A tryptophan on a helix, its broad indole ring sharing the surface with a valine, a glycine and tyrosines, was the most distinctive residue of this site. It belonged to a VapC family toxin from a type II toxin-antitoxin system of a Bacillota bacterium, and the binder was a nanobody. All structures and outcomes here were computed, with no binding tested by experiment.

Target sequence: MVAVKVIDANIILRFLTNDLPEQANQAASLLQKLEEGMERAWLPDLFLTDIIWVLEGYYQQPRTQIREWITTILSLPGLEFSNKEIALTALDLYVENKIDWSDAFTASQMLAGGIKEIISFDQHFDRVKGVTRIEP

Starting nanobody: QVQLQESGGGLVQAGGSLRLSCAASGSSSRINIMGWYRQAPGKQRELLASILDDGFTIYADSVKDRFTISRDNAKNTVYLQINSLKPEDTAVYYCNSFQIDYSSSYGTYWGQGTQVTVSS

Predicted starting complex, target first:
């Protein structure tokens, strides 16, 4: 039995950006173990959000690159996430419908859960088929 | 509203040192990455040093042996110690902050800049 540990956003960021090569190499070693199933790590929803926002806002990465990287991270057998399919759908909404990440993730959760209506001033939700926006 | 105020610039002779300060106000963030950039006339703004949210520091190769970034969290202030100054270090120096706040958004903020002039 391999005990589950939390993985912090900065571990994944060090690996993806390689700004600090020594730390990036240490992160790569952990990710190798996750790929091989020798470690188990839980990535909280909030930390995934932090990763995406730092990549988008600080590192100025295009959304298509962010989707590629996050999809690879989520494919690791030892990485646990609340619902990987919801995240993958959210990444497609984020890229294809150009909806910011928090809204894309929320919309994906709504679609998966059969929740059709959202009370919001944010017109970005109008871009999601299957979601109806209501203003209060 | 986040505001950044740089100070510590001025005129200095080659070989000298300055300590630049950047005081942040009006912020409440979960993640705060701060850094120093400079821009010489006719050139693009270039990153010199960053202090990441976890405290690790990154330096541009051109300055890594002469510049040191540090942060005082109690004062909400970031510093850049710039040593062994050369005339080519003459530029406007800018503080930058990338922040993720508690209301599910992020922002990038810049100070007004402080002039550093190095005479030969």
């Amino acid at each position: 039995m391999v005990a589950v540990k939390v993985i912090d956003a900065n571990i994944i960021l060090r690996f993806l950006t390689n700004d600090l090569p020594e730390q990036a190499n240490q992160a790569a070693s952990l990710l190798q173990k996750l790929e091989e199933g020798m470690e188990r790590a839980w990535l909280p929803d909030l930390f995934l959000t932090d990763i995406i926002w730092v990549l988008e806002g600080y590192y100025q990465q295009p959304r298509t690159q962010i989707r590629e990287w996050i999809t690879t991270i989520l494919s690791l057998p030892g990485l646990e996430f609340s619902n990987k399919e919801i995240a993958l759908t959210a990444l497609d909404l984020y890229v294809e419908n150009k909806i910011d990440w928090s809204d894309a993730f929320t919309a994906s959760q709504m679609l998966a859960g059969g929740i059709k209506e959202i009370i919001s001033f944010d017109q970005h939700f109008d871009r999601v088929k299957g979601v109806t926006r209501i203003e209060p | 509203q986040v505001q950044l105020q740089e100070s510590g610039g001025g005129l200095v002779q080659a070989g000298g040192s300055l300590r630049l300060s950047c005081a942040a106000s009006g912020s409440s963030s979960r993640i705060n990455i701060m850094g120093w950039y400079r821009q010489a006339p006719g050139k693009q703004r270039e990153l010199l040093a960053s202090i990441l949210d976890d405290g690790f520091t990154i330096y541009a190769d051109s300055v890594k042996d002469r510049f040191t970034i540090s942060r005082d969290n109690a004062k909400n202030t970031v510093y850049l110690q710039i040593n062994s100054l050369k005339p080519e270090d003459t530029a406007v120096y800018y503080c930058n902050s990338f922040q993720i706040d508690y209301s599910s958004s992020y922002g990038t903020y810049w100070g007004q800049g402080t002039q550093v002039t190095v005479s030969s």

Residues were numbered sequentially along each chain, without an antibody scheme. Each trial edited the best design so far, the incumbent, and was compared with it.

## Trial 1: Leu52 and Tyr106

The nanobody received phenylalanine in place of Leu52 and leucine in place of Tyr106. Leu52, in CDR2, had only grazed the target's Arg14, Leu20 and Tyr58. Tyr106, in CDR3, had rested on the target's Trp53, Glu56 and Gly57 and hydrogen-bonded to that glutamate.

Predicted binding was far weaker, and the start remained the incumbent. No reliable complex emerged, and this trial could not apportion blame between the edits.

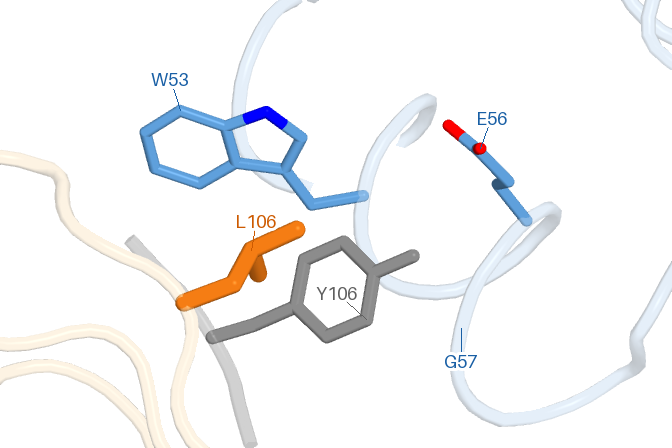
Leucine in place of Tyr106 by the target's Trp53, Glu56 and Gly57, with the old side chain gray, the new one orange and target residues blue. Here and below, any dashes link polar atoms that lie close in one sampled model; the discussion ignores those that don't recur across predictions.

## Trial 2: Tyr106

The only edit was histidine in place of Tyr106, the ring lying across the target's Trp53, Glu56 and Gly57.

The variant ranked far lower, without a dependable binding mode. Histidine is aromatic but smaller and more polar, and it probably could not both cover that surface and reach the glutamate.

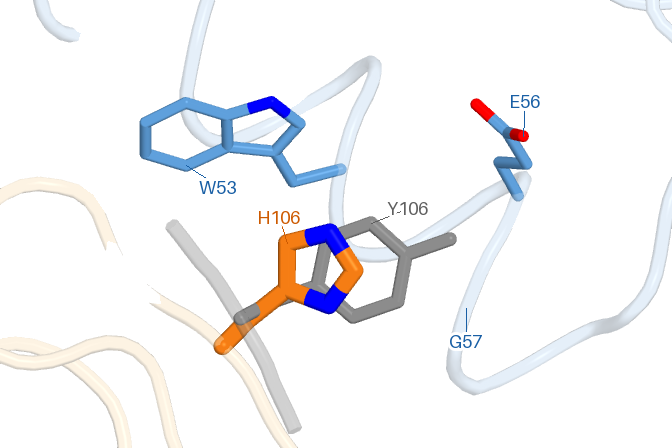
Histidine in place of Tyr106, with the target's Trp53, Glu56 and Gly57.

## Trial 3: Ile100 and Tyr106

CDR3 took threonine in place of Ile100 and alanine in place of Tyr106. Both old side chains had leaned on the target's Trp53.

Predicted affinity fell sharply, and the nanobody could not be placed with confidence. Shrinking both residues plausibly left the indole uncovered, though their separate costs were unknown.

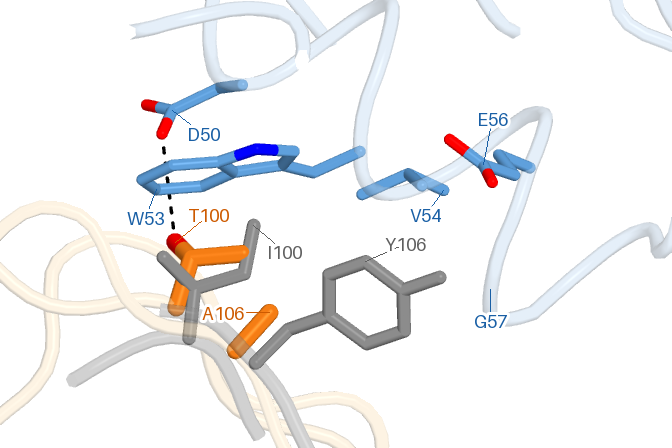
Threonine in place of Ile100 and alanine in place of Tyr106, near the target's Trp53, Val54, Glu56 and Gly57.

## Trial 4: Phe98

This trial put leucine in place of Phe98, a CDR3 residue seated against the target's Val54, Gly57 and Tyr58.

The result was expected to be a much weaker binder, and its position on the target was uncertain. Glycine leaves a flat patch on a helix, which a planar ring probably covered better than a branched chain could.

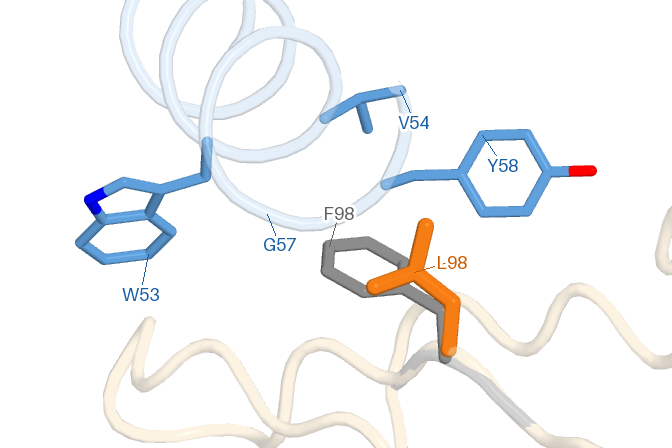
Leucine in place of Phe98, overlaid on the earlier pose beside the target's Trp53, Val54, Gly57 and Tyr58.

## Trial 5: Ile100

The edit was methionine in place of Ile100, whose branched side chain had touched the target's Trp53.

Predicted binding was far weaker, with no trustworthy complex to inspect. Hydrophobicity alone was evidently insufficient; isoleucine's compact, less flexible shape may have mattered.

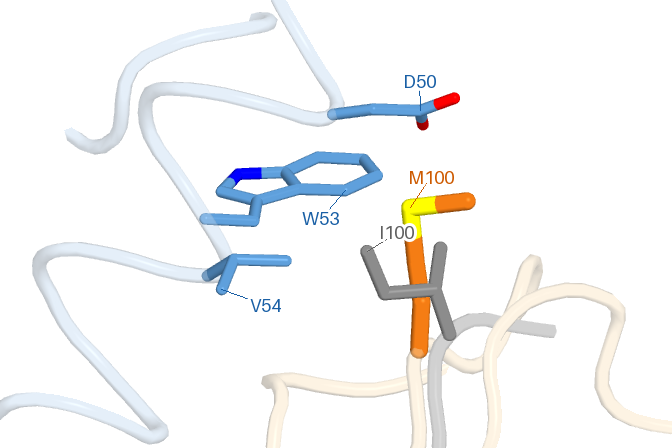
Methionine in place of Ile100, overlaid on the earlier pose near the target's Asp50, Trp53 and Val54.

## Trial 6: Ile100 and Thr108

Methionine in place of Ile100, the neighbor of the target's Trp53, was paired with serine in place of Thr108, which had brushed the target's Gly57.

This pair ranked far lower and gave no settled pose. The methionine had done as much alone, so little could be learned about the serine.

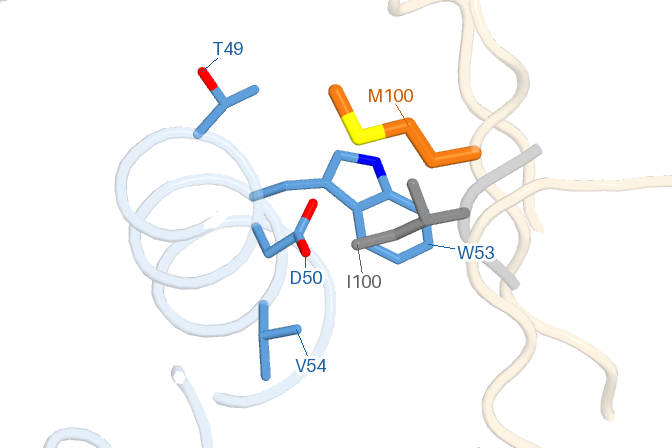
Methionine in place of Ile100, with the target's Thr49, Asp50, Trp53 and Val54.

## Trial 7: Leu52

CDR2 received tryptophan in place of Leu52, which had made only glancing contact with the target's Arg14, Leu20 and Tyr58.

Predicted affinity rose, and the variant became the incumbent. The new indole pressed against the target's Leu13, Arg14 and Tyr59. It probably filled space that leucine had left open, among side chains well suited to an aromatic face.

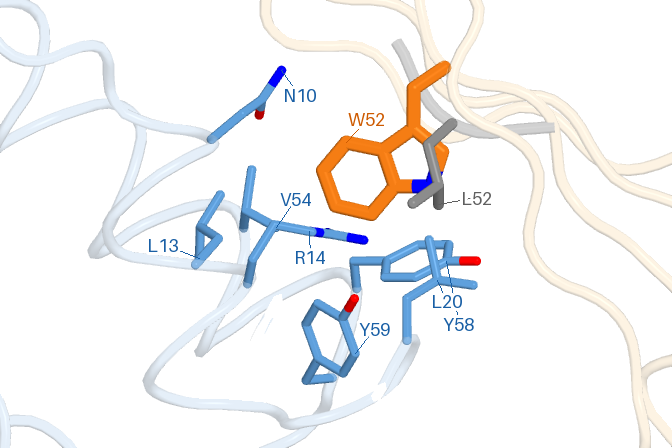
Tryptophan in place of Leu52, among target residues including Leu13, Arg14, Tyr58 and Tyr59.

## Trial 8: Phe56

The edit was glutamate in place of Phe56, a CDR2 ring that lay against the target's Gln23 in the incumbent.

This design was expected to be a stronger binder and was carried forward. The glutamate stayed against Gln23 and gained a hydrogen bond to it, suggesting that this polar spot suited a polar partner. The gain came although the binder's Ser50 lost its hydrogen bond to the target's Tyr58, and the binder's Trp52 its contact with the target's Leu13.

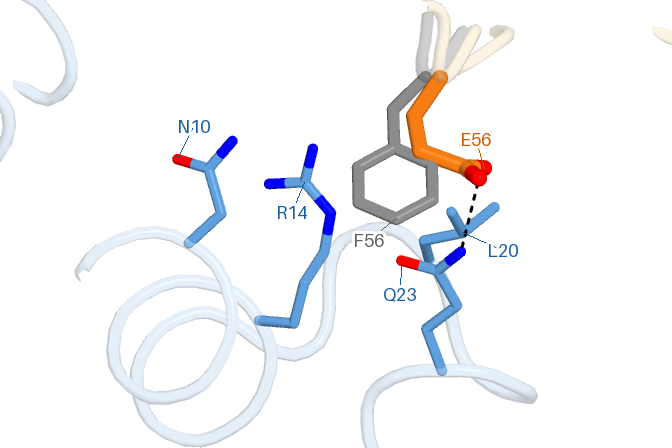
Glutamate in place of Phe56, with the target's Asn10, Arg14, Leu20 and Gln23.

## Trial 9: Asp54 and Phe98

The nanobody took leucine in place of Asp54 and tyrosine in place of Phe98. The aspartate had hydrogen-bonded to the target's Asn10, and the phenylalanine had covered the target's Val54, Gly57 and Tyr58.

Predicted binding was much weaker, and both edits were dropped. The tyrosine kept the ring's contacts and added a hydrogen bond to the backbone of the target's Trp53, but the leucine scarcely reached Asn10. The binder's Trp52 also left Asn10, and its Glu56 left the target's Gln23. Disruption around CDR2 was a plausible cause, although neither edit was isolated.

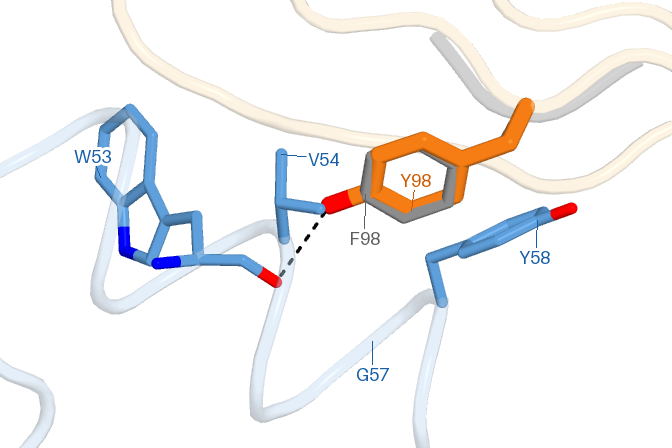
Tyrosine in place of Phe98, with the target's Trp53, Val54, Gly57 and Tyr58.

## Trial 10: Ile31 and Asp54

Tyrosine in place of Ile31 came with glutamine in place of Asp54. The isoleucine, in CDR1, had rested on the target's Asp50, while the aspartate had bonded to the target's Asn10.

The pair ranked higher and entered the incumbent. Tyr31 lay against the target's Asn10 and Val54 and hydrogen-bonded to the asparagine, while Gln54 bonded to the target's Asp8. The binder's Asp53 and Glu56 also gained hydrogen bonds to Asn10, which its Trp52 no longer touched. That glutamate exchanged the target's Gln23 for a salt bridge with the target's Arg14. The reorganized polar network probably explained the gain, whose credit the edits shared.

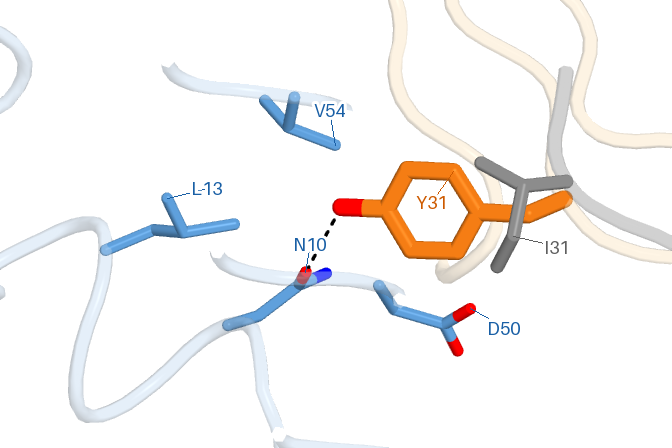
Tyrosine in place of Ile31, with the target's Asn10, Leu13, Asp50 and Val54.

## Trial 11: Ser28 and Thr57

The edits were isoleucine in place of Ser28, which had no lasting target contact, and lysine in place of Thr57, which had skimmed the target's Leu20.

Predicted binding was stronger, and both were kept. Neither new residue engaged the target more than its predecessor, so their own contacts did not explain the result. Elsewhere, the binder's Tyr102 and Ser105 settled on the target's Trp53, and Tyr102 hydrogen-bonded to the target's Asp50, while the binder's Arg30 left the target's Leu46. An indirect effect on loop arrangement was possible.

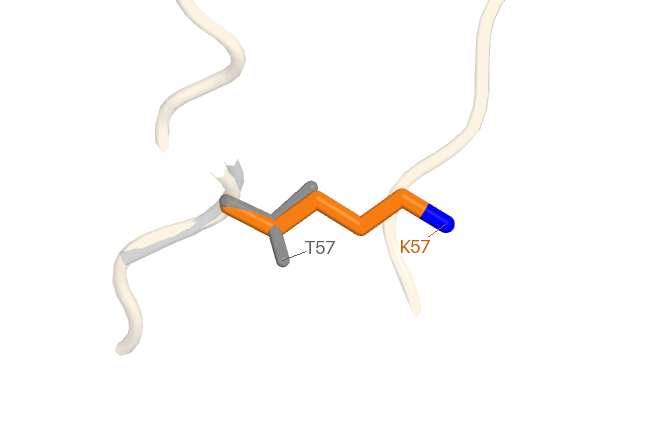
Lysine in place of Thr57, with no target residue near enough to be drawn.

## Trial 12: Ser105

CDR3 received tryptophan in place of Ser105, a small residue tucked against the target's Trp53.

Predicted affinity fell steeply, and the serine stayed. The new ring hardly met Trp53. The binder's Tyr102 lost its hold on the target's Asp50 and Trp53, and the binder's Asp53 its bond to the target's Asn10, although the binder's Arg30 regained the target's Leu46. The added bulk probably disturbed the loop's fit.

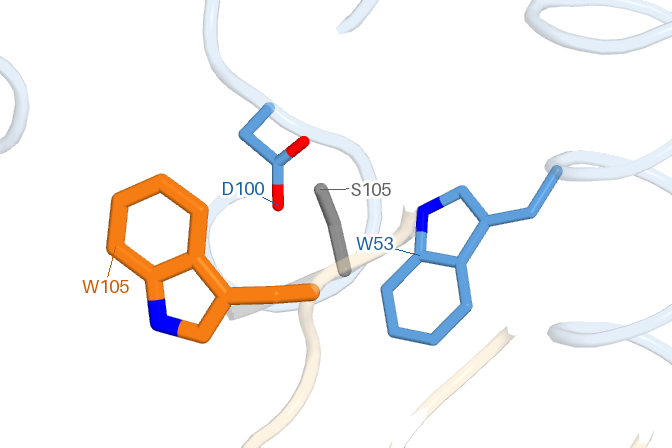
Tryptophan in place of Ser105, with the target's Trp53 and Asp100.

## Trial 13: Ile58 and Phe98

This trial combined histidine in place of Ile58 with histidine in place of Phe98. The isoleucine had lain on the target's Asp19 and Leu20, the phenylalanine on its Val54, Gly57 and Tyr58.

The variant ranked far lower and had no credible docked arrangement. Both hydrophobic contacts had been given a more polar residue, and either change could have been costly.

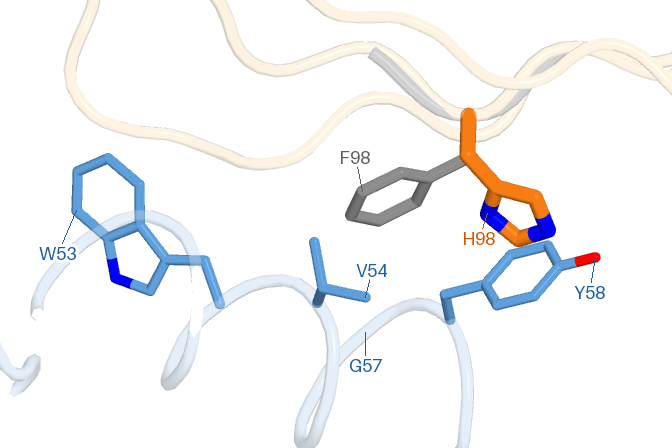
Histidine in place of Phe98, overlaid on the earlier pose by the target's Trp53, Val54, Gly57 and Tyr58.

## Trial 14: Asp53 and Gln54

CDR2 took threonine in place of Asp53 and leucine in place of Gln54. The old residues had hydrogen-bonded to the target's Asn10 and Asp8, respectively.

The design was expected to be a weaker binder and was set aside. The threonine made no persistent contact, and the leucine merely brushed Asp8. Losing these hydrogen bonds was the likely cost, consistent with leucine's poor engagement at position 54 in trial 9.

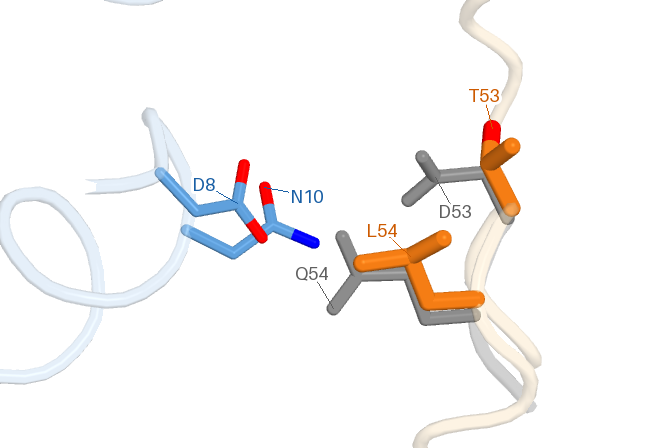
Leucine in place of Gln54 and threonine in place of Asp53, with the target's Asp8 and Asn10.

## Trial 15: Phe98

Histidine in place of Phe98 was tried alone, changing the ring over the target's Val54, Gly57 and Tyr58.

Predicted binding was far weaker, with no reliable pose, so this edit could by itself account for trial 13. Together with the leucine result, it suggested that the patch needed a ring both flat and largely nonpolar.

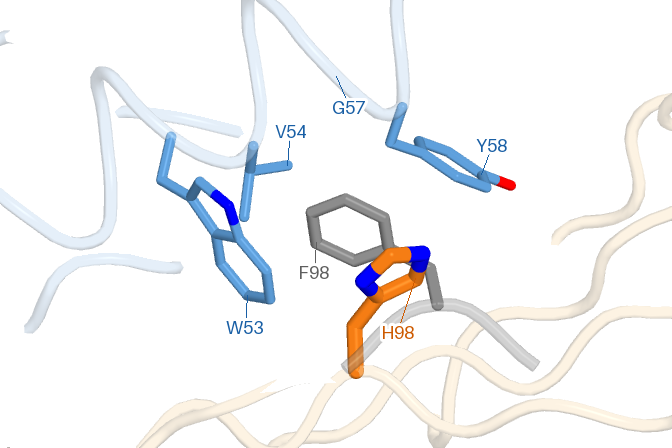
Histidine in place of Phe98, with the target's Trp53, Val54, Gly57 and Tyr58.

## Trial 16: Tyr106

The single edit was leucine in place of Tyr106, which still spanned the target's Trp53, Glu56 and Gly57 and bonded to the glutamate.

Predicted affinity dropped heavily, and no convincing complex formed. Leucine offered neither ring nor hydroxyl, and probably failed to replace either role. The same edit might therefore have caused the loss in trial 1, leaving phenylalanine at position 52 unjudged.

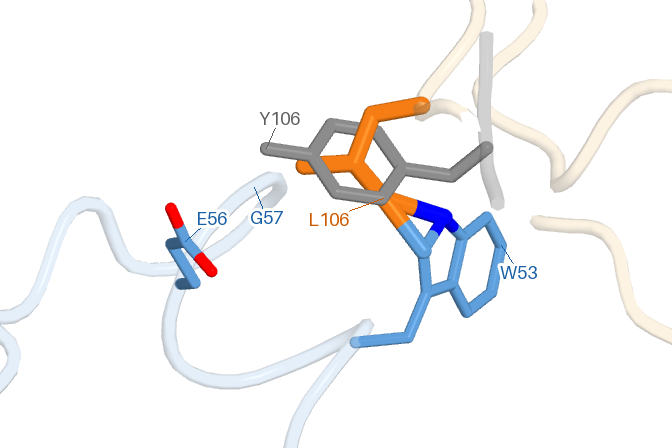
Leucine in place of Tyr106, with the target's Trp53, Glu56 and Gly57.

## Trial 17: Phe98 and Ile100

CDR3 received serine in place of Phe98 and asparagine in place of Ile100. Between them, the old residues had covered the target's Asp50, Trp53, Val54, Gly57 and Tyr58.

The variant ranked far lower, and its placement was unresolved. These polar side chains presumably removed much of the hydrophobic contact with the helix.

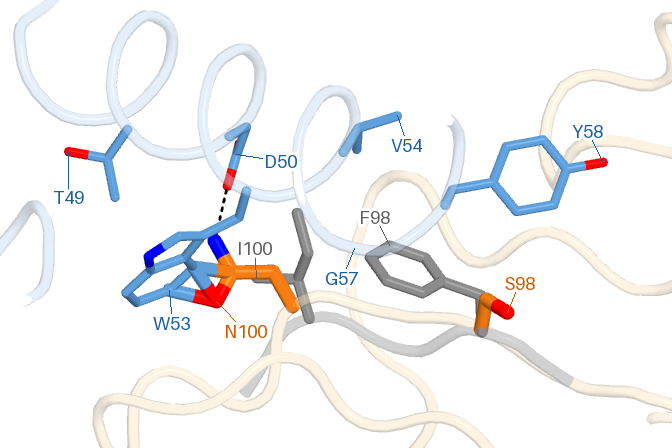
Asparagine in place of Ile100 and serine in place of Phe98, near the target's Asp50, Trp53, Val54, Gly57 and Tyr58.

## The resulting design

The best design was the incumbent from trial 11, carrying the new residues Ile28, Tyr31, Trp52, Gln54, Glu56 and Lys57. It ranked far higher than the start, and its interface was predicted with confidence.

Final nanobody: QVQLQESGGGLVQAGGSLRLSCAASGSISRYNIMGWYRQAPGKQRELLASIWDQGEKIYADSVKDRFTISRDNAKNTVYLQINSLKPEDTAVYYCNSFQIDYSSSYGTYWGQGTQVTVSS

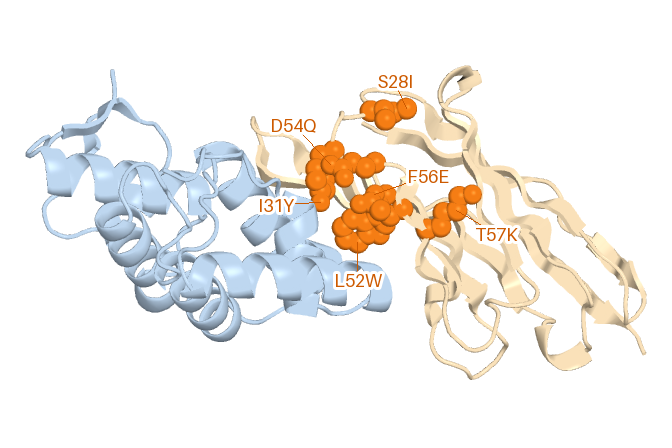
The whole final complex, with the target pale blue, the binder pale orange and side chains that differ from the start as orange spheres.

On the target's helical surface from Trp53 to Tyr58, the predictions favored closely fitted CDR3 side chains: phenylalanine at binder position 98, compact isoleucine at 100, small serine at 105 and tyrosine at 106, with its hydrogen bond to the target's Glu56. The binder's Tyr102 added to the cover of Trp53. A large aromatic at binder position 52 was favored too, finally resting on the target's Arg14, Val54, Tyr58 and Tyr59.

Around the target's Asp8, Asn10 and Arg14, the predictions favored hydrogen-bonding and charged partners, supplied by the binder's Tyr31, Asp53, Gln54 and Glu56. They argued against leucine or histidine at binder positions 98 and 106, methionine at 100 and tryptophan at 105, and, less certainly because it was never tried alone, leucine at 54.